User: The target is the Veg protein from Bacillota, and the binder is a nanobody, numbered sequentially along its chain.

Target sequence: MTIEKIKNNIDSKKGNNVKVIYNGSRNKKEEYEGIIKEVYNYIFIIKTDGNEVKSFSYRDVLTNTIELFFDKV

Starting nanobody: QVQLQESGGGLVQAGGSLRLSCAASGRTSSIKAMGWFRQAPGKEREFVATIMLSSGSTYYTDSVKGRFTISRDNAKNTVYLQMNSLKPDDTAVYYCAADNDVIVDTYGGDGWDYWGQGTQVTVSS

Predicted complex (target, then binder):
Amino acid sequence: MTIEKIKNNIDSKKGNNVKVIYNGSRNKKEEYEGIIKEVYNYIFIIKTDGNEVKSFSYRDVLTNTIELFFDKV
Amino acid sequence: QVQLQESGGGLVQAGGSLRLSCAASGRTSSIKAMGWFRQAPGKEREFVATIMLSSGSTYYTDSVKGRFTISRDNAKNTVYLQMNSLKPDDTAVYYCAADNDVIVDTYGGDGWDYWGQGTQVTVSS
Repeated sequence: MTIEKIKNNIDSKKGNNVKVIYNGSRNKKEEYEGIIKEVYNYIFIIKTDGNEVKSFSYRDVLTNTIELFFDKV
Repeated sequence: QVQLQESGGGLVQAGGSLRLSCAASGRTSSIKAMGWFRQAPGKEREFVATIMLSSGSTYYTDSVKGRFTISRDNAKNTVYLQMNSLKPDDTAVYYCAADNDVIVDTYGGDGWDYWGQGTQVTVSS
């Protein structure tokens, strides 16, 4: 699994609904639902259902700092 | 490189419970997620539940939320699907699947790397 494969996967799902689980806190998981809004070279942007803008790196996906679940379009 | 073996299927009355198991063997260190799909006669295969093996994070299709629970035993390379409050509409062949990707697609299973042979679950009225 490479960063380039992760970026290409996310790029192919731009505009799709995504569930994000964030694992970066002390034994707490945070859940977001939103849409892949923008895809850049090192980061991508999710606009949440609450209209917040969140940025994540592709490395965050590789290390399971965030987990992405995509449903049917 | 990875073999998946399901067990625990059978015939059960509506309202009853079953527990499915899926044991993974072979080169299991590359597996990031495991999950369950099901296919009823004449229907497309549909996603049921998945678990990320490293974190234990779970995701369920809406029709099973609150009734089914996916869990894992990483020491045994095994995942379980506890199915409670079963309905006739849950009747299907249940397939275990495993995925090497860190991004989980829940639609139809087309991107999942490994599949079991399936176990029949039949829920009678």

All structures here, and all verdicts on whether a mutation strengthens, weakens or maintains binding, come from computation rather than measurement.

What does S54A in the nanobody's CDR2 do?

Reply: It is computed to be neutral, so the starting design remains the incumbent, the best so far. Ser54 hydrogen bonds to the target's Asn64, while alanine has no hydroxyl and makes no lasting contact. That bond appears dispensable.

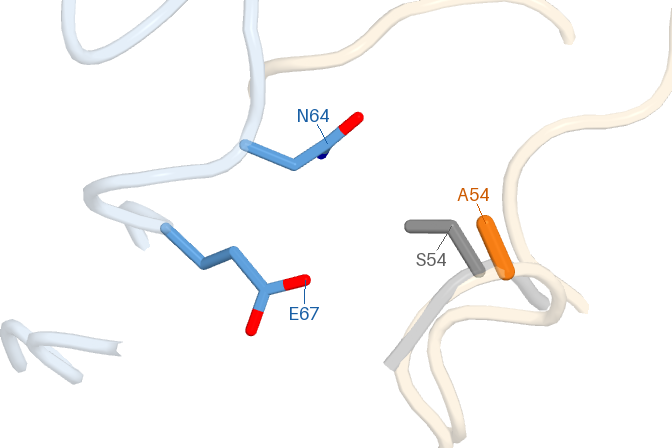
S54A beside the target's Asn64 and Glu67, with the old side chain gray, the new one orange and target residues blue. Only one of the repeated predictions is pictured each time, with dashes for its possible hydrogen bonds; some don't hold up in repeat predictions, and the text doesn't count them.

User: And N100T, in CDR3?

Reply: The prediction is essentially unchanged, and Asn100 stays. Asparagine and threonine both only graze the target's Met1, so there is little contact to gain or lose.

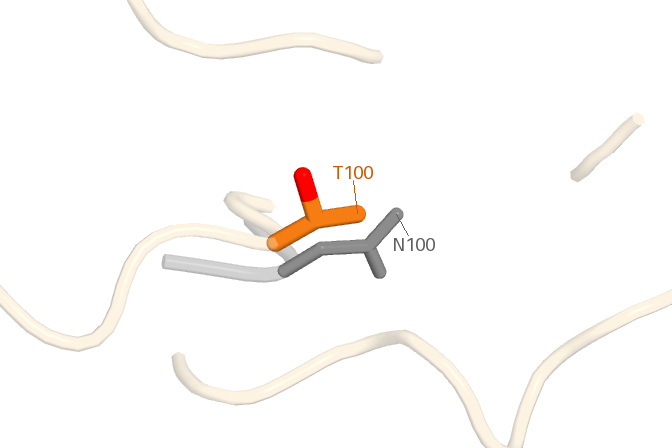
N100T, with no target residue near enough to be drawn.

User: How does S57P in CDR2 fare?

Reply: This mutant is computed to be unfavorable and is set aside. Ser57 hydrogen bonds to the target's Lys29 and Glu67, whereas the mutant cannot be placed reliably on the target. Proline lacks both the hydroxyl and a backbone NH, and its ring may distort the loop.

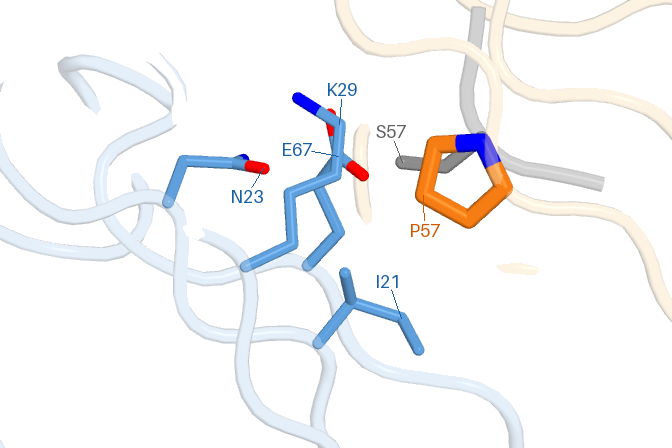
S57P with the target's Ile21, Asn23, Lys29 and Glu67.

User: What about S54E together with S57A?

Reply: The pair comes out neutral and is not adopted. Glu54 gives up the bond to the target's Asn64 and sits near the like charge of its Glu67. Ala57 trades serine's hydrogen bonds for nonpolar contact with the target's Ile21 and Phe69, and the binder's Val102 also shifts. The two mutations could each be harmless or could offset one another.

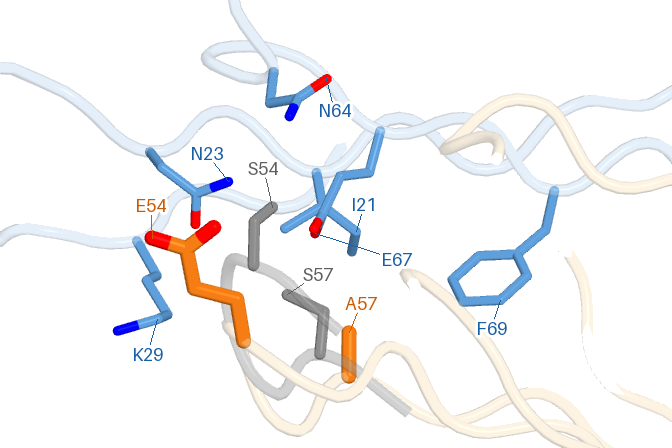
S54E and S57A with the target's Ile21, Asn23, Lys29, Asn64, Glu67 and Phe69.

User: What happens with D101S in CDR3?

Reply: It is computed to be favorable and becomes the incumbent. Asp101 rests against the target's Met1, which serine hardly reaches. The binder's Val102 moves from the target's Ile6 and Val61 to Asn64 and Glu67, gaining a backbone hydrogen bond with Leu68, while the binder's Ser54 lets go of Asn64. The same Val102 shift occurs in the neutral double mutant, so shedding the negative charge may matter more.

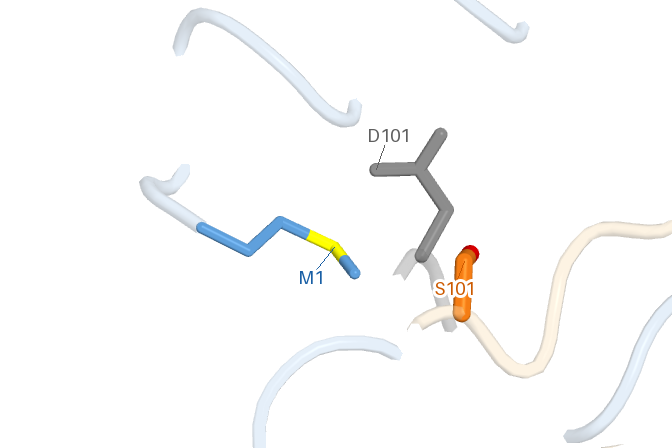
D101S next to the target's Met1.

User: Suppose M52I in CDR2 is combined with V104K in CDR3?

Reply: That is computed to be strongly unfavorable, and neither is kept. In the incumbent, Met52 lies against the target's Glu67 and Phe69. Val104 also touches Phe69, and its backbone pairs with the target's strand at Leu68 and Phe70. The mutant has no dependable docked structure. Branching at 52 or charge at 104 could spoil the nonpolar cover over Phe69, but their effects cannot be separated.

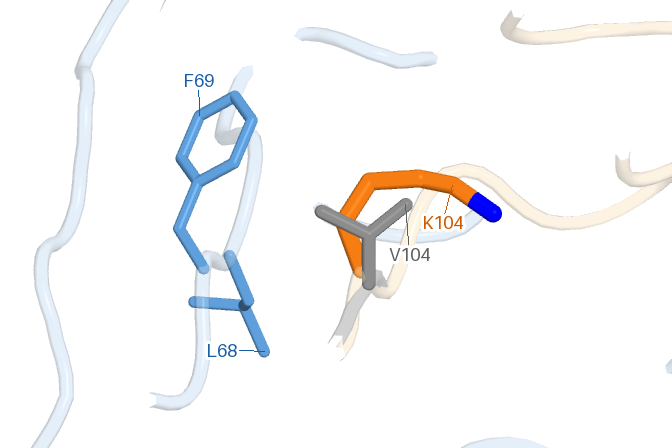
V104K with the target's Leu68 and Phe69.

User: What does V102H do in CDR3?

Reply: The computed effect is unfavorable, so Val102 stays. Histidine retains valine's contacts with the target's Asn64, Glu67 and Leu68 and adds a hydrogen bond to the backbone of Val61. The binder's Ser54 and Thr106 gain hydrogen bonds too. These contacts do not explain the loss, though the ring may be awkward to accommodate.

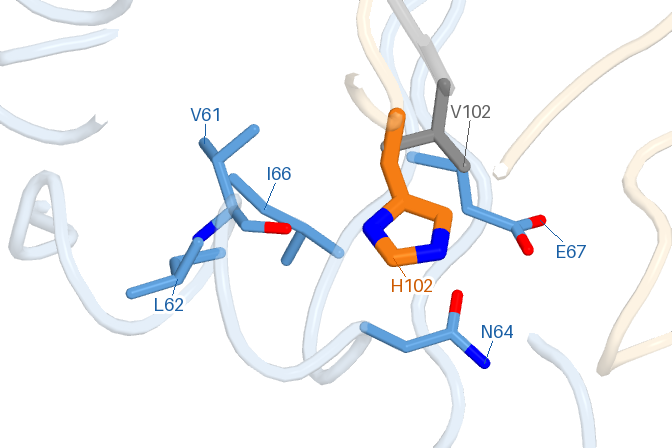
V102H among the target's Val61, Leu62, Asn64, Ile66 and Glu67.

User: And M52R paired with V104K?

Reply: This pair is computed to be highly unfavorable and is discarded. No trustworthy complex emerges to compare with the contacts of Met52 and Val104. Both nonpolar neighbors of the target's Phe69 become charged, which is plausibly costly even with the target's acidic Glu67 nearby. V104K is common to this mutant and the M52I one, making it a suspect, but it is not tested alone.

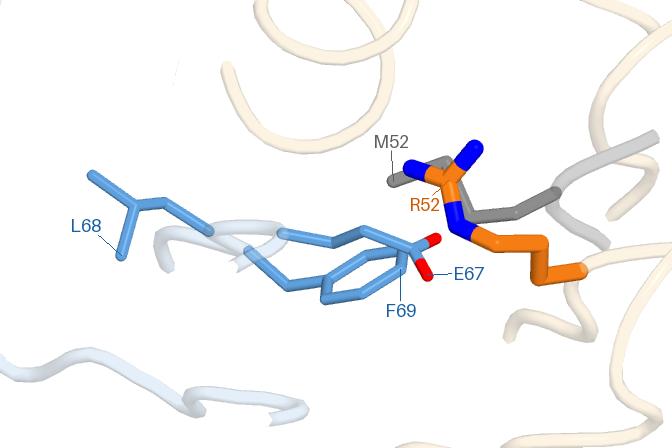
M52R with the target's Glu67, Leu68 and Phe69.

User: How about M52V with I103V in CDR3?

Reply: The result is computed to be very unfavorable, and the incumbent stands. Ile103 normally nestles against the target's Asn9, Val61, Leu68 and Phe70, but this mutant's binding position is too uncertain to read. Both side chains shrink, and valine may fall short of Met52's reach toward the target's Glu67 and Phe69. Neither mutation can be blamed individually.

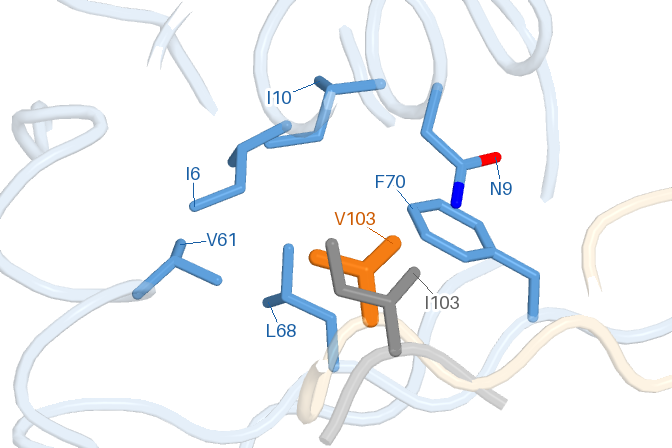
I103V with the target's Ile6, Asn9, Ile10, Val61, Leu68 and Phe70.

User: What comes of S57N plus V102N?

Reply: Together they are computed to be favorable, and both enter the incumbent. Like the serine before it, Asn57 touches the target's Ile21 and hydrogen bonds to Glu67, but it also bonds to Asn23 and Lys29. Asn102 keeps the backbone pairing with the target's Leu68 and adds hydrogen bonds to Asn64 and the backbones of Val61 and Ile66. The binder's Lys32 also bonds to Asn64. Amides both donate and accept hydrogen bonds, which seems to suit these polar sites, although the credit belongs to the pair.

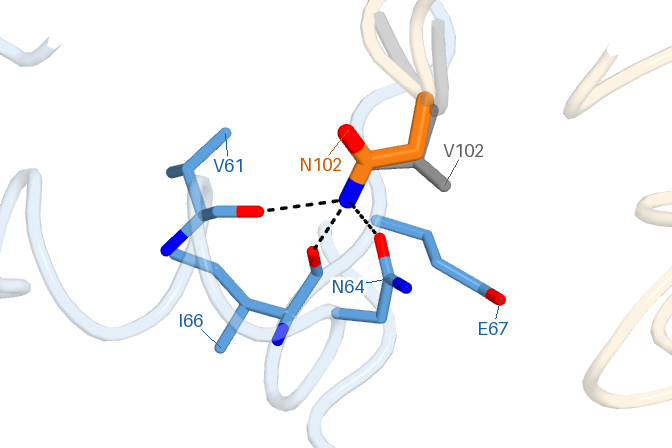
V102N with the target's Val61, Asn64, Ile66 and Glu67.

User: What if N57T follows?

Reply: It is computed to be unfavorable, so Asn57 is retained. Threonine still hydrogen bonds to the target's Lys29 and Glu67 and picks up contact with Phe69, but it loses the bond to Asn23 and the snug fit against Lys29. Asparagine's longer reach probably serves this polar cluster better.

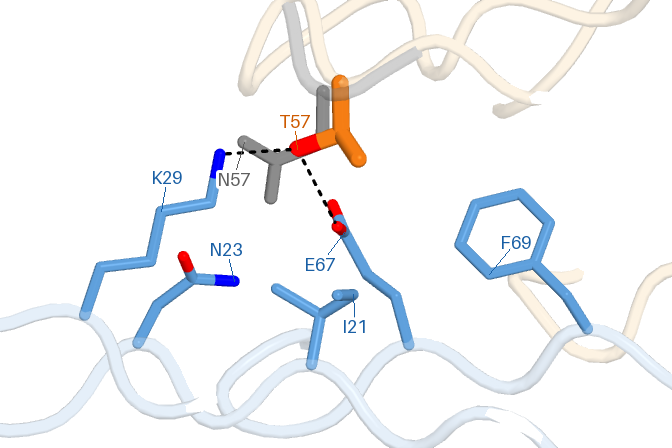
N57T with the target's Ile21, Asn23, Lys29, Glu67 and Phe69.

User: And I103S?

Reply: This one is computed to be favorable and takes over as the incumbent. Ile103 touches the target's Ile6, Asn9, Ile10, Val61, Leu68 and Phe70, of which serine keeps only Leu68 and Phe70. Nearby, the binder's Ser54 regains its bond to Asn64 and Asn102 settles against that residue, while the Lys32 bond to Asn64 and the Asn102 bond to Ile66 disappear. Losing so much hydrophobic contact would usually hurt, so the gain has no clear explanation. Perhaps a smaller residue lets the loop seat more comfortably.

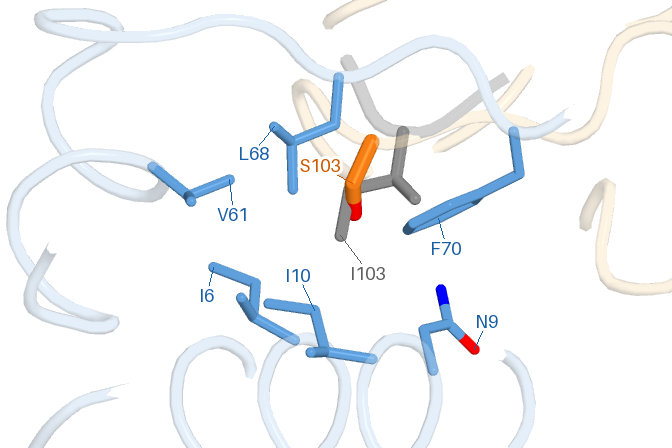
I103S with the target's Ile6, Asn9, Ile10, Val61, Leu68 and Phe70.

User: What does G111Y, further along CDR3, do?

Reply: It is computed to be markedly unfavorable and is dropped. Gly111 has no stable contact with the target, whereas tyrosine leans on the target's Asn9 and Lys13 and hydrogen bonds to Ser12. Added contacts do not account for a loss. The loop may need glycine's flexibility or small size.

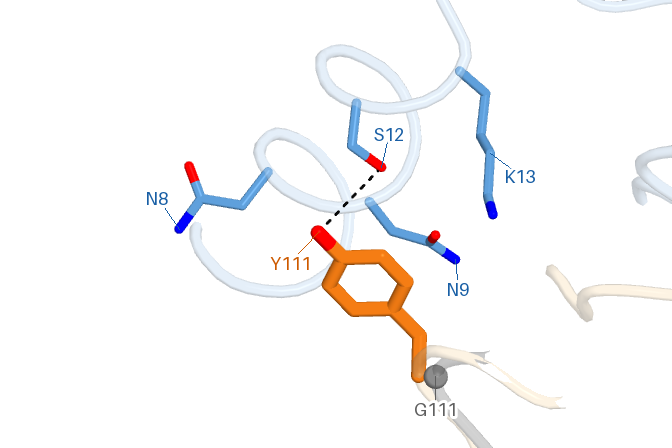
G111Y with the target's Asn8, Asn9, Ser12 and Lys13.

User: How does N102G compare?

Reply: Glycine here is computed to be sharply unfavorable, and Asn102 stays. The hydrogen bond to the backbone of the target's Val61, the fit against Asn64 and Glu67, and the backbone pairing with Leu68 all fade to glancing contact at most. New bonds from the binder's Lys32, Asn100 and Ser103 do not compensate. Since even a backbone bond is lost, the asparagine side chain likely helps hold the loop in place.

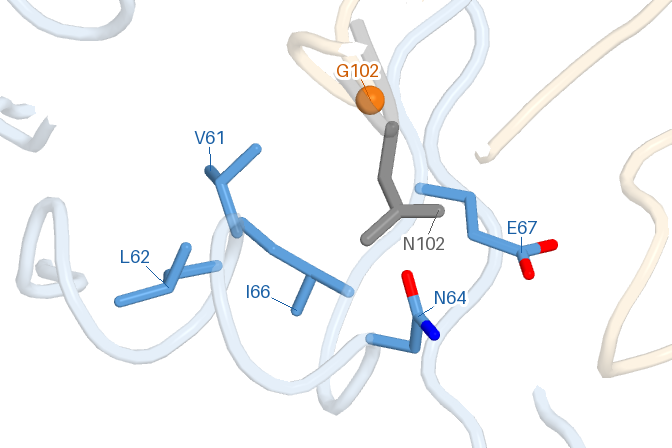
N102G with the target's Val61, Leu62, Asn64, Ile66 and Glu67.

User: What about D110E in CDR3?

Reply: No real change is computed, so Asp110 remains. Either acid only brushes the target's Lys13, and glutamate's extra length produces no salt bridge.

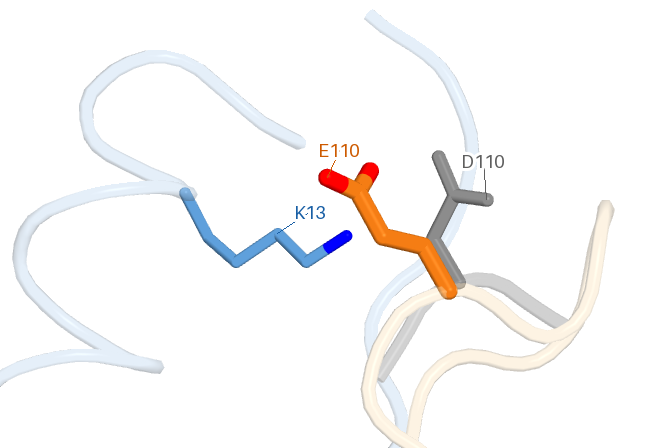
D110E near the target's Lys13.

User: And T106L, in the same loop?

Reply: The mutation is computed to be unfavorable and is not carried forward. Thr106 touches the target's Phe69 and hydrogen bonds to the Phe70 backbone through both its own backbone and its hydroxyl. Leucine keeps the backbone pairing and adds nonpolar contact with Phe70, but has no hydroxyl. That polar bond appears to be worth more than extra hydrophobic surface.

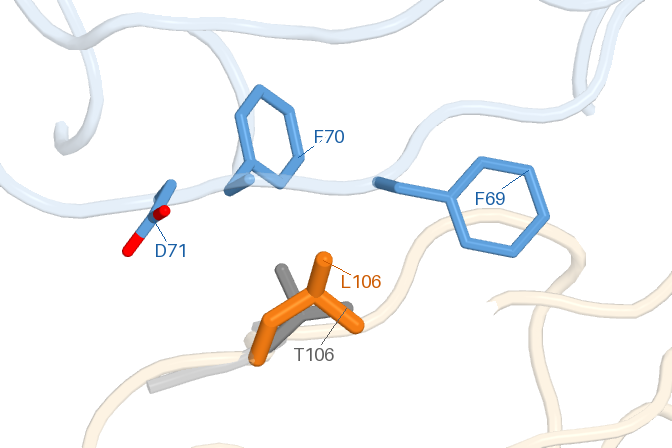
T106L with the target's Phe69, Phe70 and Asp71.

User: What is the effect of S101K?

Reply: Lysine is computed to be favorable, giving a new incumbent. Ser101 only skims the target's Asn9, while the longer Lys101 lies against both Met1 and Asn9. The binder's Ser54 again loses its bond to Asn64. With no salt bridge appearing, the benefit may come from lysine's reach, though the progression from aspartate to serine to lysine also fits a preference for more positive charge.

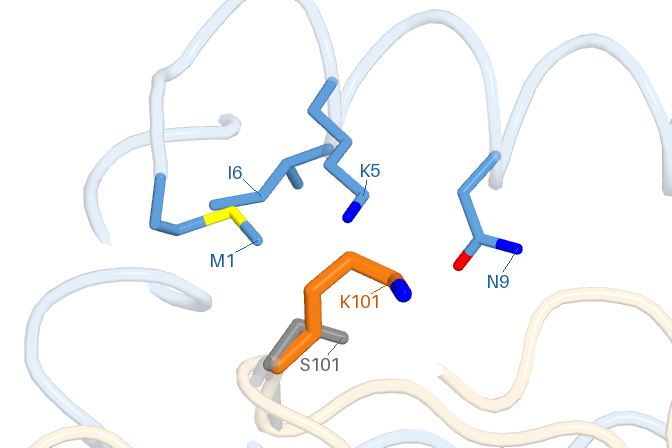
S101K with the target's Met1, Lys5, Ile6 and Asn9.

User: What about S54R combined with G111Y?

Reply: The combination is computed to be strongly unfavorable and is rejected. Like serine, Arg54 stays at the fringe of the target's Asn64, also grazing Thr63. Tyr111 makes only faint contact with the target's Met1 and Asn9, where glycine makes none. The binder's Asn102 and Thr106 gain hydrogen bonds, so the contacts leave the loss unexplained, but the earlier result points toward the tyrosine.

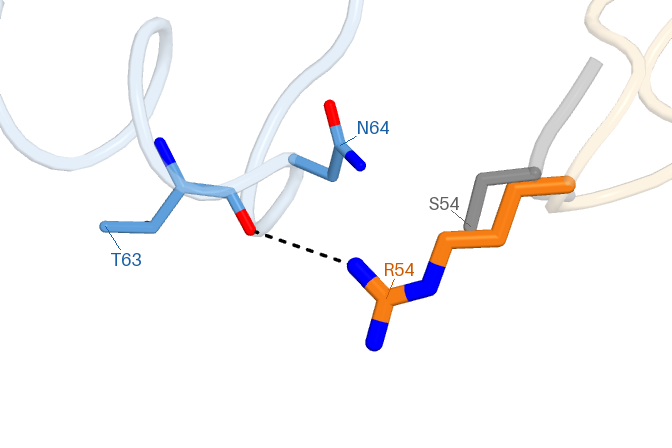
S54R beside the target's Thr63 and Asn64.

User: And G111Y alone on this incumbent?

Reply: It too is computed to be strongly unfavorable, so Gly111 stays, and S54R is not needed to produce a large loss. Tyrosine adds a hydrogen bond to the target's Asn9, and the binder's Asn102 and Thr106 gain bonds to Asn64 and Asp71. However, Asn102 loses its backbone pairing with the target's Leu68, and the binder's Tyr107 loses its bond to Lys13. The tyrosine's contacts differ in each mutant, suggesting that it unsettles the loop.

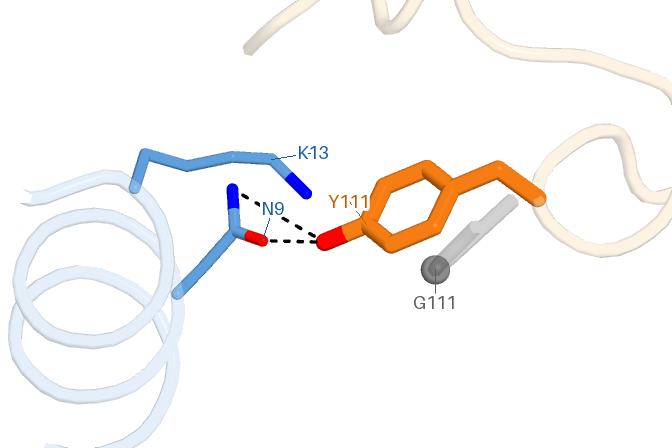
G111Y with the target's Asn9 and Lys13.

User: Which design is best overall?

Reply: The incumbent carrying S57N, D101K, V102N and I103S. It is computed to be far more favorable than the start, and its interface is predicted with confidence.

Final sequence: QVQLQESGGGLVQAGGSLRLSCAASGRTSSIKAMGWFRQAPGKEREFVATIMLSSGNTYYTDSVKGRFTISRDNAKNTVYLQMNSLKPDDTAVYYCAADNKNSVDTYGGDGWDYWGQGTQVTVSS

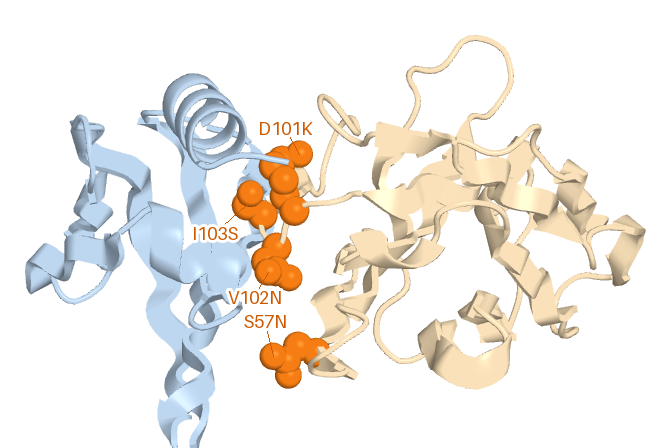
The whole final complex, with the target pale blue, the binder pale orange and side chains that differ from the start as orange spheres.

User: What does this target want from a binder?

Reply: The predictions favor a CDR3 that pairs with the target's strand at Leu68 and Phe70, through the backbones of the binder's Asn102, Val104 and Thr106. Position 102 does best with a compact amide that reaches the target's Val61 backbone, and 106 with a hydroxyl. Small, polar serine suits 103, where it hydrogen bonds to the target's Asn9 in the final model, and a long lysine suits 101. The binder's Asp105 forms a salt bridge with the target's Lys13, and its Tyr107 bonds to Lys13 and Asn16, though neither position is varied.

The target's Phe69 is covered by the binder's Thr50, Met52, Tyr59 and Val104. Keeping methionine at 52 and valine at 104 looks safest, although the evidence comes only from double mutants. Asparagine is favored at 57, facing the target's Asn23, Lys29 and Glu67. Binder positions 54, 100 and 110 tolerate conservative changes without gain.

The predictions argue against proline or threonine at 57, histidine or glycine at 102, leucine at 106 and tyrosine in place of Gly111. They favor preserving the strand pairing and well-placed polar groups over simply adding bulk.